# Minibinder mutations against a Hoeflea pentapeptide repeat protein

The target was a pentapeptide repeat protein from Hoeflea: MTKLIQASIAAIISLSFSNAAMAACSDPLGPKVDWSGCDKNHAYLTSADLTGADLTGANLYAANLYNADLGGADLRRADLTYANLMDAYLYGADMTDAIWTDGRLCAANSIGVCK

The starting design was a 75-residue minibinder: QKKRKKLSFEEFLQKMIEIDPENAEEYKKLIEKIKAIKSGEKVSAEEFIKIQSDYQRILAENQDTYDELQEELNQ

Computed backbone of the complex, before any changes:
Amino acid sequence: MTKLIQASIAAIISLSFSNAAMAACSDPLGPKVDWSGCDKNHAYLTSADLTGADLTGANLYAANLYNADLGGADLRRADLTYANLMDAYLYGADMTDAIWTDGRLCAANSIGVCK
Amino acid sequence: QKKRKKLSFEEFLQKMIEIDPENAEEYKKLIEKIKAIKSGEKVSAEEFIKIQSDYQRILAENQDTYDELQEELNQ
């Protein structure tokens, strides 16, 4: 009895967790999109409106973010190695612990700039 | 969605020539590299990364100035 109930609860929690983790990566780009943990390597995001987006832990390796609006976006722990951020707008973006385009780790409190 | 006015890399560096003339030659050189890339000049990946890193260093060194200019544009 207890063993079956615990297995059922674990399965329910796992399914709920899986559904939440899968919700965002196919969502279209736009303000406040939840792309946390998503694989967007080499993505074509030129001039994209990603204001306030959740990009925590996202793989943006070699992404083309030319002229993208990332204002207020959460980029903590994102991988931006080799990304094109020319003319990207980063005011208020949190890049704490992100990997910058040159491979360096952005320091704590990297708001709007990679420190 | 509200439209946002954004400082391009070139626009910020042009303002920095006026604000910090002691380093104007560095800013002018970086502007020319940015213009060349935007006009289609091919550069190595290493040079492209360096251009972005040089800009980011200037931005980090002058973040208060950048924030003020950016806020003025968004009023």
């Amino acid at each position: 009895m207890t063993k079956l109930i615990q297995a059922s609860i674990a399965a329910i929690i796992s399914l709920s967790f899986s559904n939440a983790a899968m919700a965002a990566c196919s969502d279209p780009l736009g303000p406040k999109v939840d792309w946390s943990g998503c694989d967007k390597n080499h993505a074509y995001l030129t001039s994209a409106d990603l204001t306030g987006a959740d990009l925590t832990g996202a793989n943006l390796y070699a992404a083309n973010l030319y002229n993208a609006d990332l204002g207020g976006a959460d980029l903590r722990r994102a991988d931006l190695t080799y990304a094109n951020l020319m003319d990207a707008y980063l005011y208020g973006a949190d890049m704490t612990d992100a990997i910058w385009t040159d491979g360096r780790l952005c320091a704590a409190n990297s708001i709007g700039v990679c420190k | 969605q509200k439209k946002r006015k954004k400082l391009s890399f070139e626009e910020f560096l042009q303002k920095m020539i006026e604000i910090d003339p002691e380093n104007a030659e560095e800013y002018k050189k970086l502007i020319e590299k940015i213009k060349a890339i935007k006009s289609g000049e091919k550069v190595s990946a290493e040079e492209f990364i360096k251009i972005q890193s040089d800009y980011q260093r200037i931005l980090a060194e002058n973040q208060d100035t950048y924030d003020e200019l950016q806020e003025e544009l968004n009023q």

The site consisted mostly of target loops, including Met86, Asp87, Tyr89, Tyr91 and Val113. All structures and binding outcomes here came from computation rather than measurement. Each mutant was made from the reference, meaning the best binder so far, and compared with it.

## Phe9Glu + Gln70Met

Phe9 in helix 1 lay against target Met86 and Asp87, and Gln70 in helix 3 against target Tyr89 and Tyr91. The predicted binding call was a loss. Glu9 put negative charge beside Asp87, while Met70 and binder Glu71 both lost Tyr91; either change may have hurt.

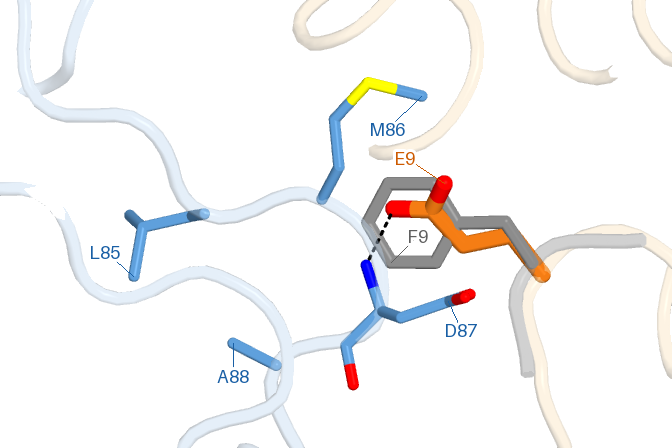
Phe9Glu near target Met86 and Asp87, with the old side chain gray, the new one orange and target residues blue. In every panel, a dashed line is a polar contact in that particular model; some don't hold up in repeat predictions, and the text doesn't count them.

## Phe9Asp + Ser53Gly

Phe9 also hydrogen-bonded through its backbone to target Asp87, and Ser53 in helix 3 bonded to target Asp102. Grafting this pair onto the reference improved its predicted grip, and both were kept. Asp9 added a hydrogen bond to the Asp87 backbone despite their like charges, and Gly53 made no lasting contact. Glu9 had formed the same bond, so the contacts did not explain the gain.

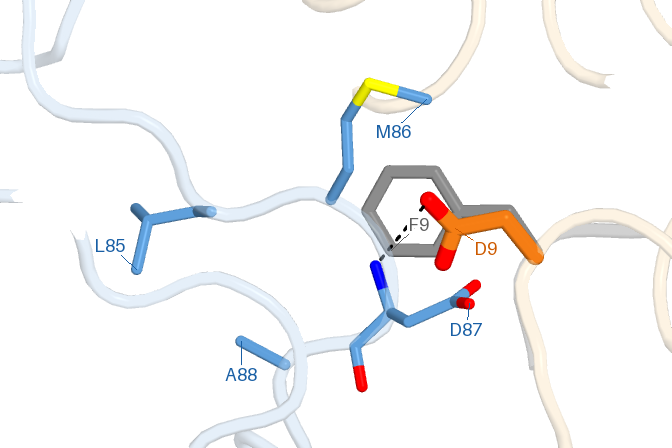
Phe9Asp near target Met86 and Asp87.

## Glu10Tyr + Ala60Phe

Glu10 in helix 1 grazed target Asp87, and Ala60 in helix 3 met target Val113. When these mutations were introduced, modelled binding declined sharply. Tyr10 stayed peripheral, while Phe60 additionally reached target Lys115. Neither contact revealed a cause.

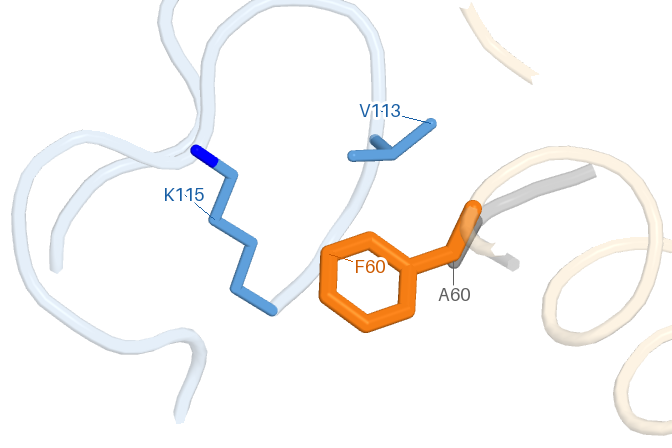
Ala60Phe beside target Val113 and Lys115.

## Ala60Lys + Asp67Glu

Along helix 3, Ala60 touched target Val113 and Asp67 touched target Tyr91. The computed verdict was beneficial, and this mutant became the reference. Lys60 spanned target Val113 and Lys115, and Glu67 stayed on Tyr91. Longer, flexible side chains may have fitted these loops better, though neither mutation was tested alone.

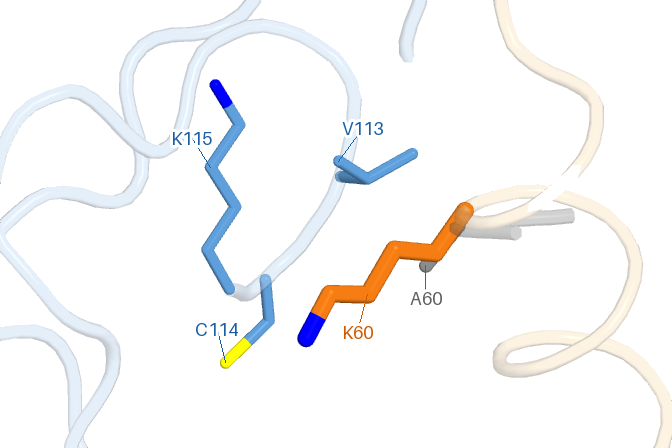
Ala60Lys beside target Val113 and Lys115.

## Glu10Tyr + Gln70Met

Glu10 brushed target Asp87, and Gln70 rested on target Tyr89. The predicted call was a large loss. Tyr10 had no stable partner, and Met70 kept Tyr89. As in the earlier Met70 mutant, binder Glu71 lost its hydrogen bond to target Tyr91, suggesting that methionine disturbed its neighbour.

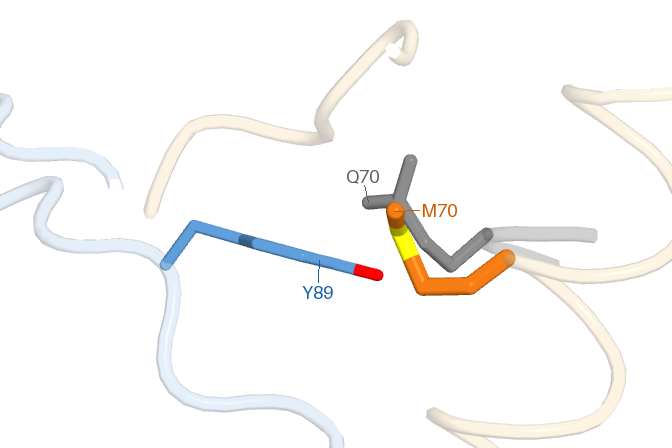
Gln70Met beside target Tyr89.

## Ile49Met + Glu67Gln

Ile49 in helix 3 sat against target Tyr82 and Asp102, and Glu67 against target Tyr91. Adding this pair greatly loosened the modelled grip. Gln67 kept Tyr91, but Met49 lost Asp102, binder Leu59 left target Val113, and the Glu71 hydrogen bond disappeared. The whole helix may have been less well seated.

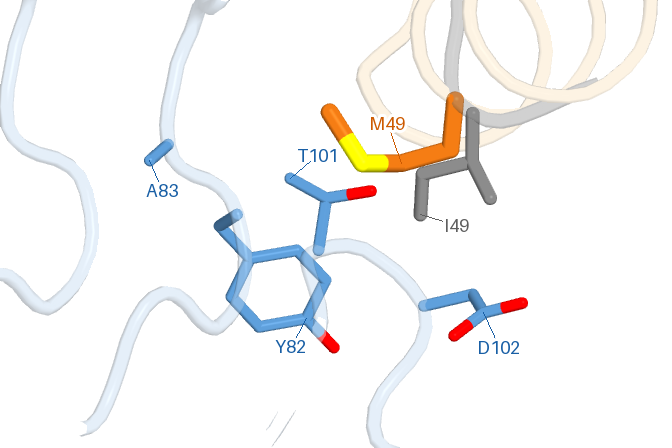
Ile49Met near target Tyr82 and Asp102.

## Ile37Phe + Glu67Lys

Ile37 in helix 2 contacted target Met86, and Glu67 contacted target Tyr91. With both replaced, predicted binding fell steeply. The new residues kept those partners, but Met86 exchanged binder Ile34 for Ile51 and Gln52, and Glu71 lost its bond. The bulky ring may have distorted the fit around Met86, or the charge reversal may have been costly.

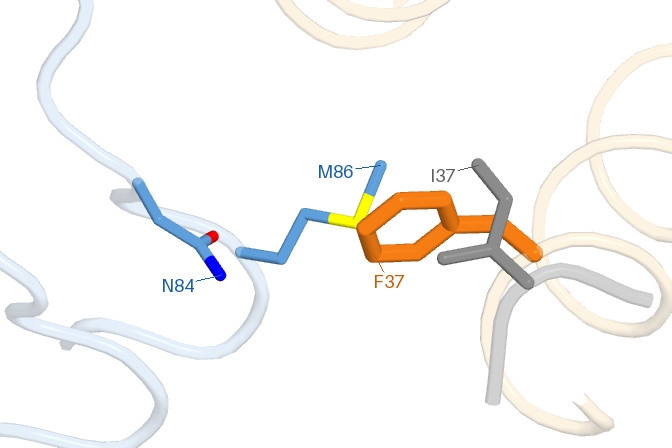
Ile37Phe near target Asn84 and Met86.

## Leu59Gln + Gln63Asn

Both helix 3 residues leaned on target Val113, and Gln63 hydrogen-bonded to the backbone of target Ile111. The computed verdict was inconsequential, so the reference stayed. Gln59 only skimmed the loop, and the shorter Asn63 kept Val113 without the bond. Those lost interactions appeared dispensable.

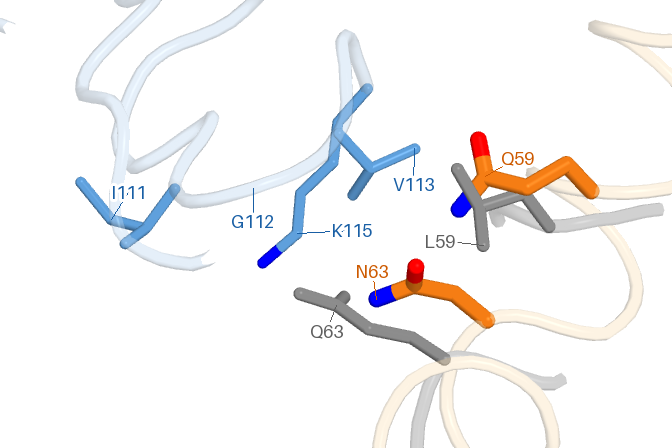
Leu59Gln and Gln63Asn near target Ile111, Gly112 and Val113.

## Gln52Trp + Gln63Tyr

Gln52 in helix 3 hydrogen-bonded to the target backbone at Ala83, Leu85 and Met86, as Gln63 did at Ile111. The call was a large predicted loss. Trp52 lay over Leu85 and Met86 and bonded to target Thr101, while Tyr63 covered target Gly112 and Val113. Aromatic packing probably could not replace the Gln52 amide, which can both donate and accept hydrogen bonds.

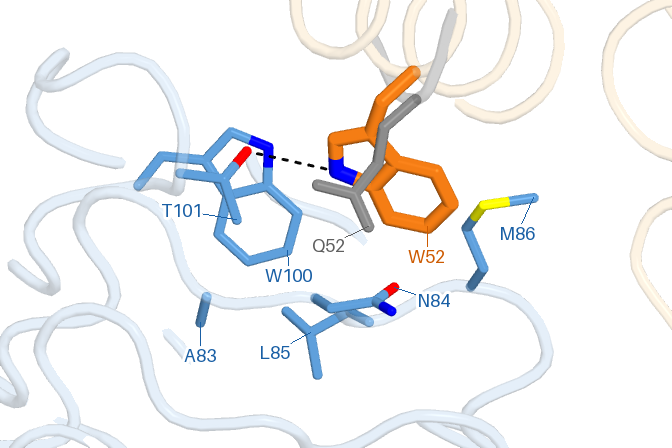
Gln52Trp near target Ala83, Leu85, Met86 and Thr101.

## Asp9Gln + Ser44Thr

Asp9 hydrogen-bonded to target Asp87, whereas loop residue Ser44 had no consistent target contact. Grafting in these mutations weakened the predicted grip considerably. Thr44 remained unengaged. Gln9 touched target Met86 but lost the bond to the Asp87 backbone, and binder Gln52 lost its bond to target Ala83. These losses may have outweighed the relief of charge repulsion.

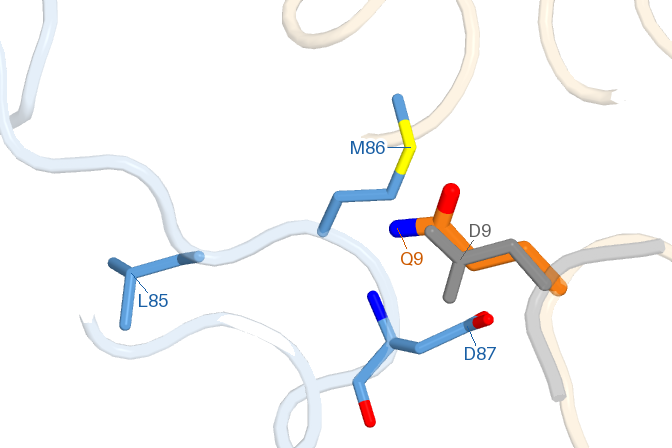
Asp9Gln near target Met86 and Asp87.

## Lys6Val + Phe48Leu

Loop residue Lys6 bonded to the backbone of target Asn67 and lay along target Tyr89; Phe48 in helix 3 covered target Asn84 and Met86. When both were shortened, predicted binding dropped heavily. The binder could not be placed reliably, so lost reach at either position was only a possible explanation.

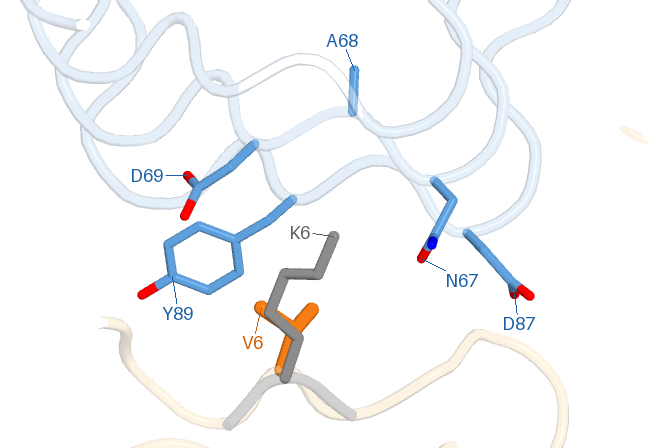
Lys6Val with target Asn67, Asp69 and Tyr89.

## Asp9Lys + Lys60Ala

Asp9 engaged target Asp87, and Lys60 touched target Val113 and Lys115. The computed verdict was strongly detrimental. Although lysine might seem a natural partner for Asp87, no trustworthy bound arrangement emerged, leaving the cause unresolved.

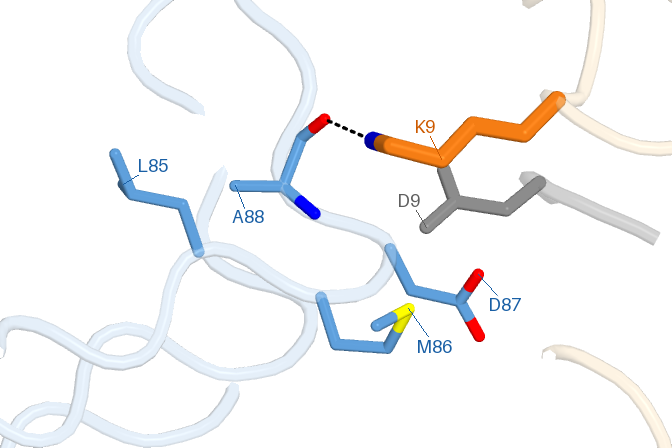
Asp9Lys with target Met86 and Asp87.

## Lys38Ala + Glu67Phe

Lys38 in helix 2 touched target Tyr66 and formed a salt bridge with target Asp87; Glu67 met target Tyr91. The predicted binding call was a heavy loss. Phe67 added target Gly112 and Val113, but Ala38 scarcely reached Tyr66, and binder Ile37 left target Met86. Losing the salt bridge likely outweighed the added packing.

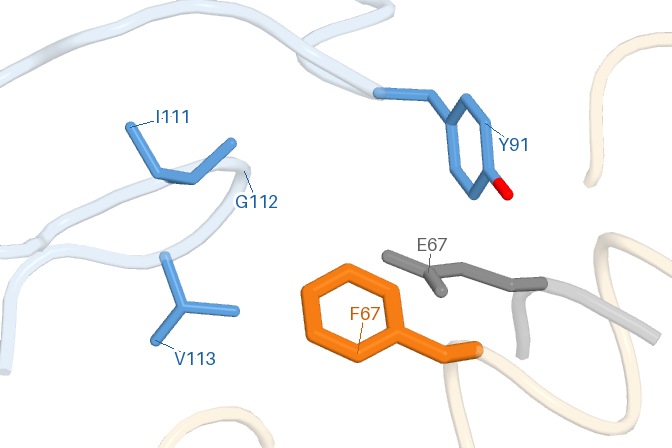
Glu67Phe near target Tyr91, Gly112 and Val113.

## Ser8Arg + Lys60Asn

Loop residue Ser8 grazed target Asp87, while Lys60 lay across target Val113 and Lys115. Placing this pair on the reference left its modelled grip much looser. Arg8 gained a salt bridge with Asp87, but binder Glu10 came close to that same acid, and Asn60 lost Lys115. Repulsion and reduced packing may both have contributed.

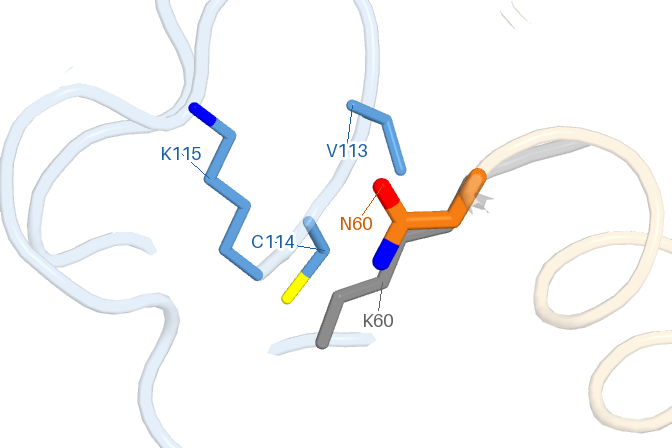
Lys60Asn near target Val113 and Lys115.

## Lys6Pro + Ile37Met

Lys6 contacted target Asn67 and Tyr89, and Ile37 contacted target Met86. On introducing these mutations, computed binding declined greatly. Pro6 retained only Tyr89, and Met37 no longer held Met86. Proline cannot donate a hydrogen bond and restricts the backbone, which may have compounded the loss at position 37.

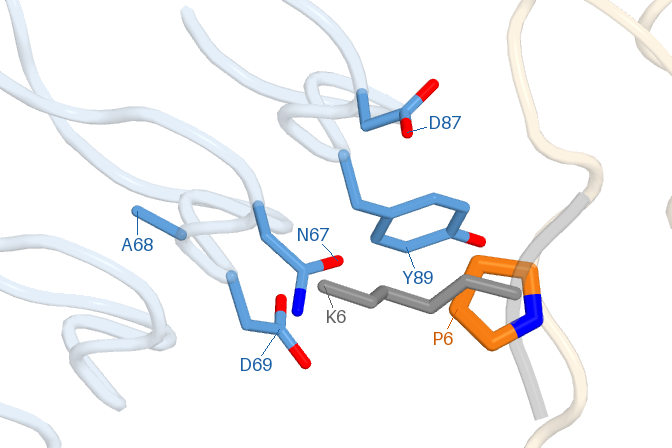
Lys6Pro near target Asn67 and Tyr89.

## Lys38Leu + Gln63Val

Lys38 engaged target Tyr66 and Asp87, and Gln63 engaged target Ile111 and Val113. The predicted verdict was severely detrimental. Leu38 kept Tyr66 and Val63 kept Val113, but both polar interactions vanished. Since losing the Ile111 bond had been tolerated with Asn63, the missing salt bridge was the likelier cause.

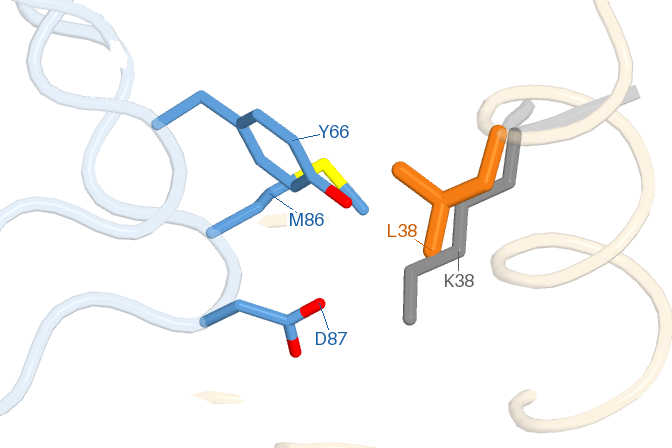
Lys38Leu near target Tyr66, Met86 and Asp87.

## Phe9Asp + Ser53Gly + Ala60Lys + Asp67Glu

The best design carried these four mutations and was predicted to bind far better than the start: QKKRKKLSDEEFLQKMIEIDPENAEEYKKLIEKIKAIKSGEKVSAEEFIKIQGDYQRILKENQDTYEELQEELNQ

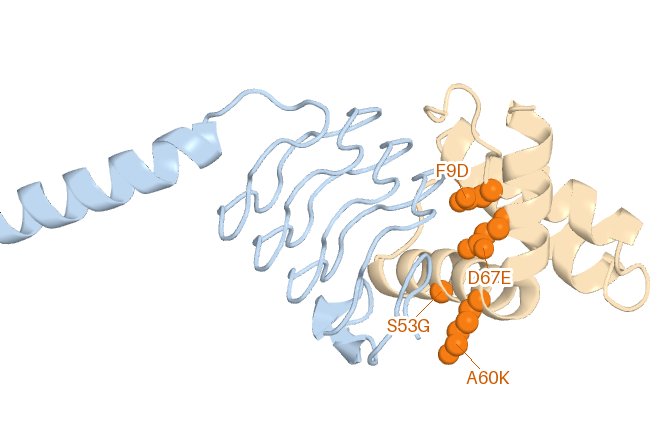
The final complex, with the target pale blue, the binder pale orange and side chains differing from the start as orange spheres.

## What the target wants

The predictions favored a binder that surrounded target Met86 with hydrophobic side chains (Ile34, Ile37 and Phe48) and met the same loop's polar groups. That meant an amide at binder position 52 for the backbone, lysine at 38 for target Asp87, and the short Asp9, which arrived together with Gly53. Binder Lys6 and Ile49 flanked this core. Further along helix 3, the favored residues were long and polar: Lys60 on target Val113 and Lys115, Gln70 on target Tyr89, and Glu67 and Glu71 on target Tyr91. Positions 59 and 63 tolerated the polar replacements tried together.

The predictions disfavored mutants that removed the Lys38 salt bridge, gave up bonds to the target backbone from positions 6, 9 or 52, or introduced aromatic rings or methionine. Because every mutation came in a pair, these preferences for individual positions remained inferences.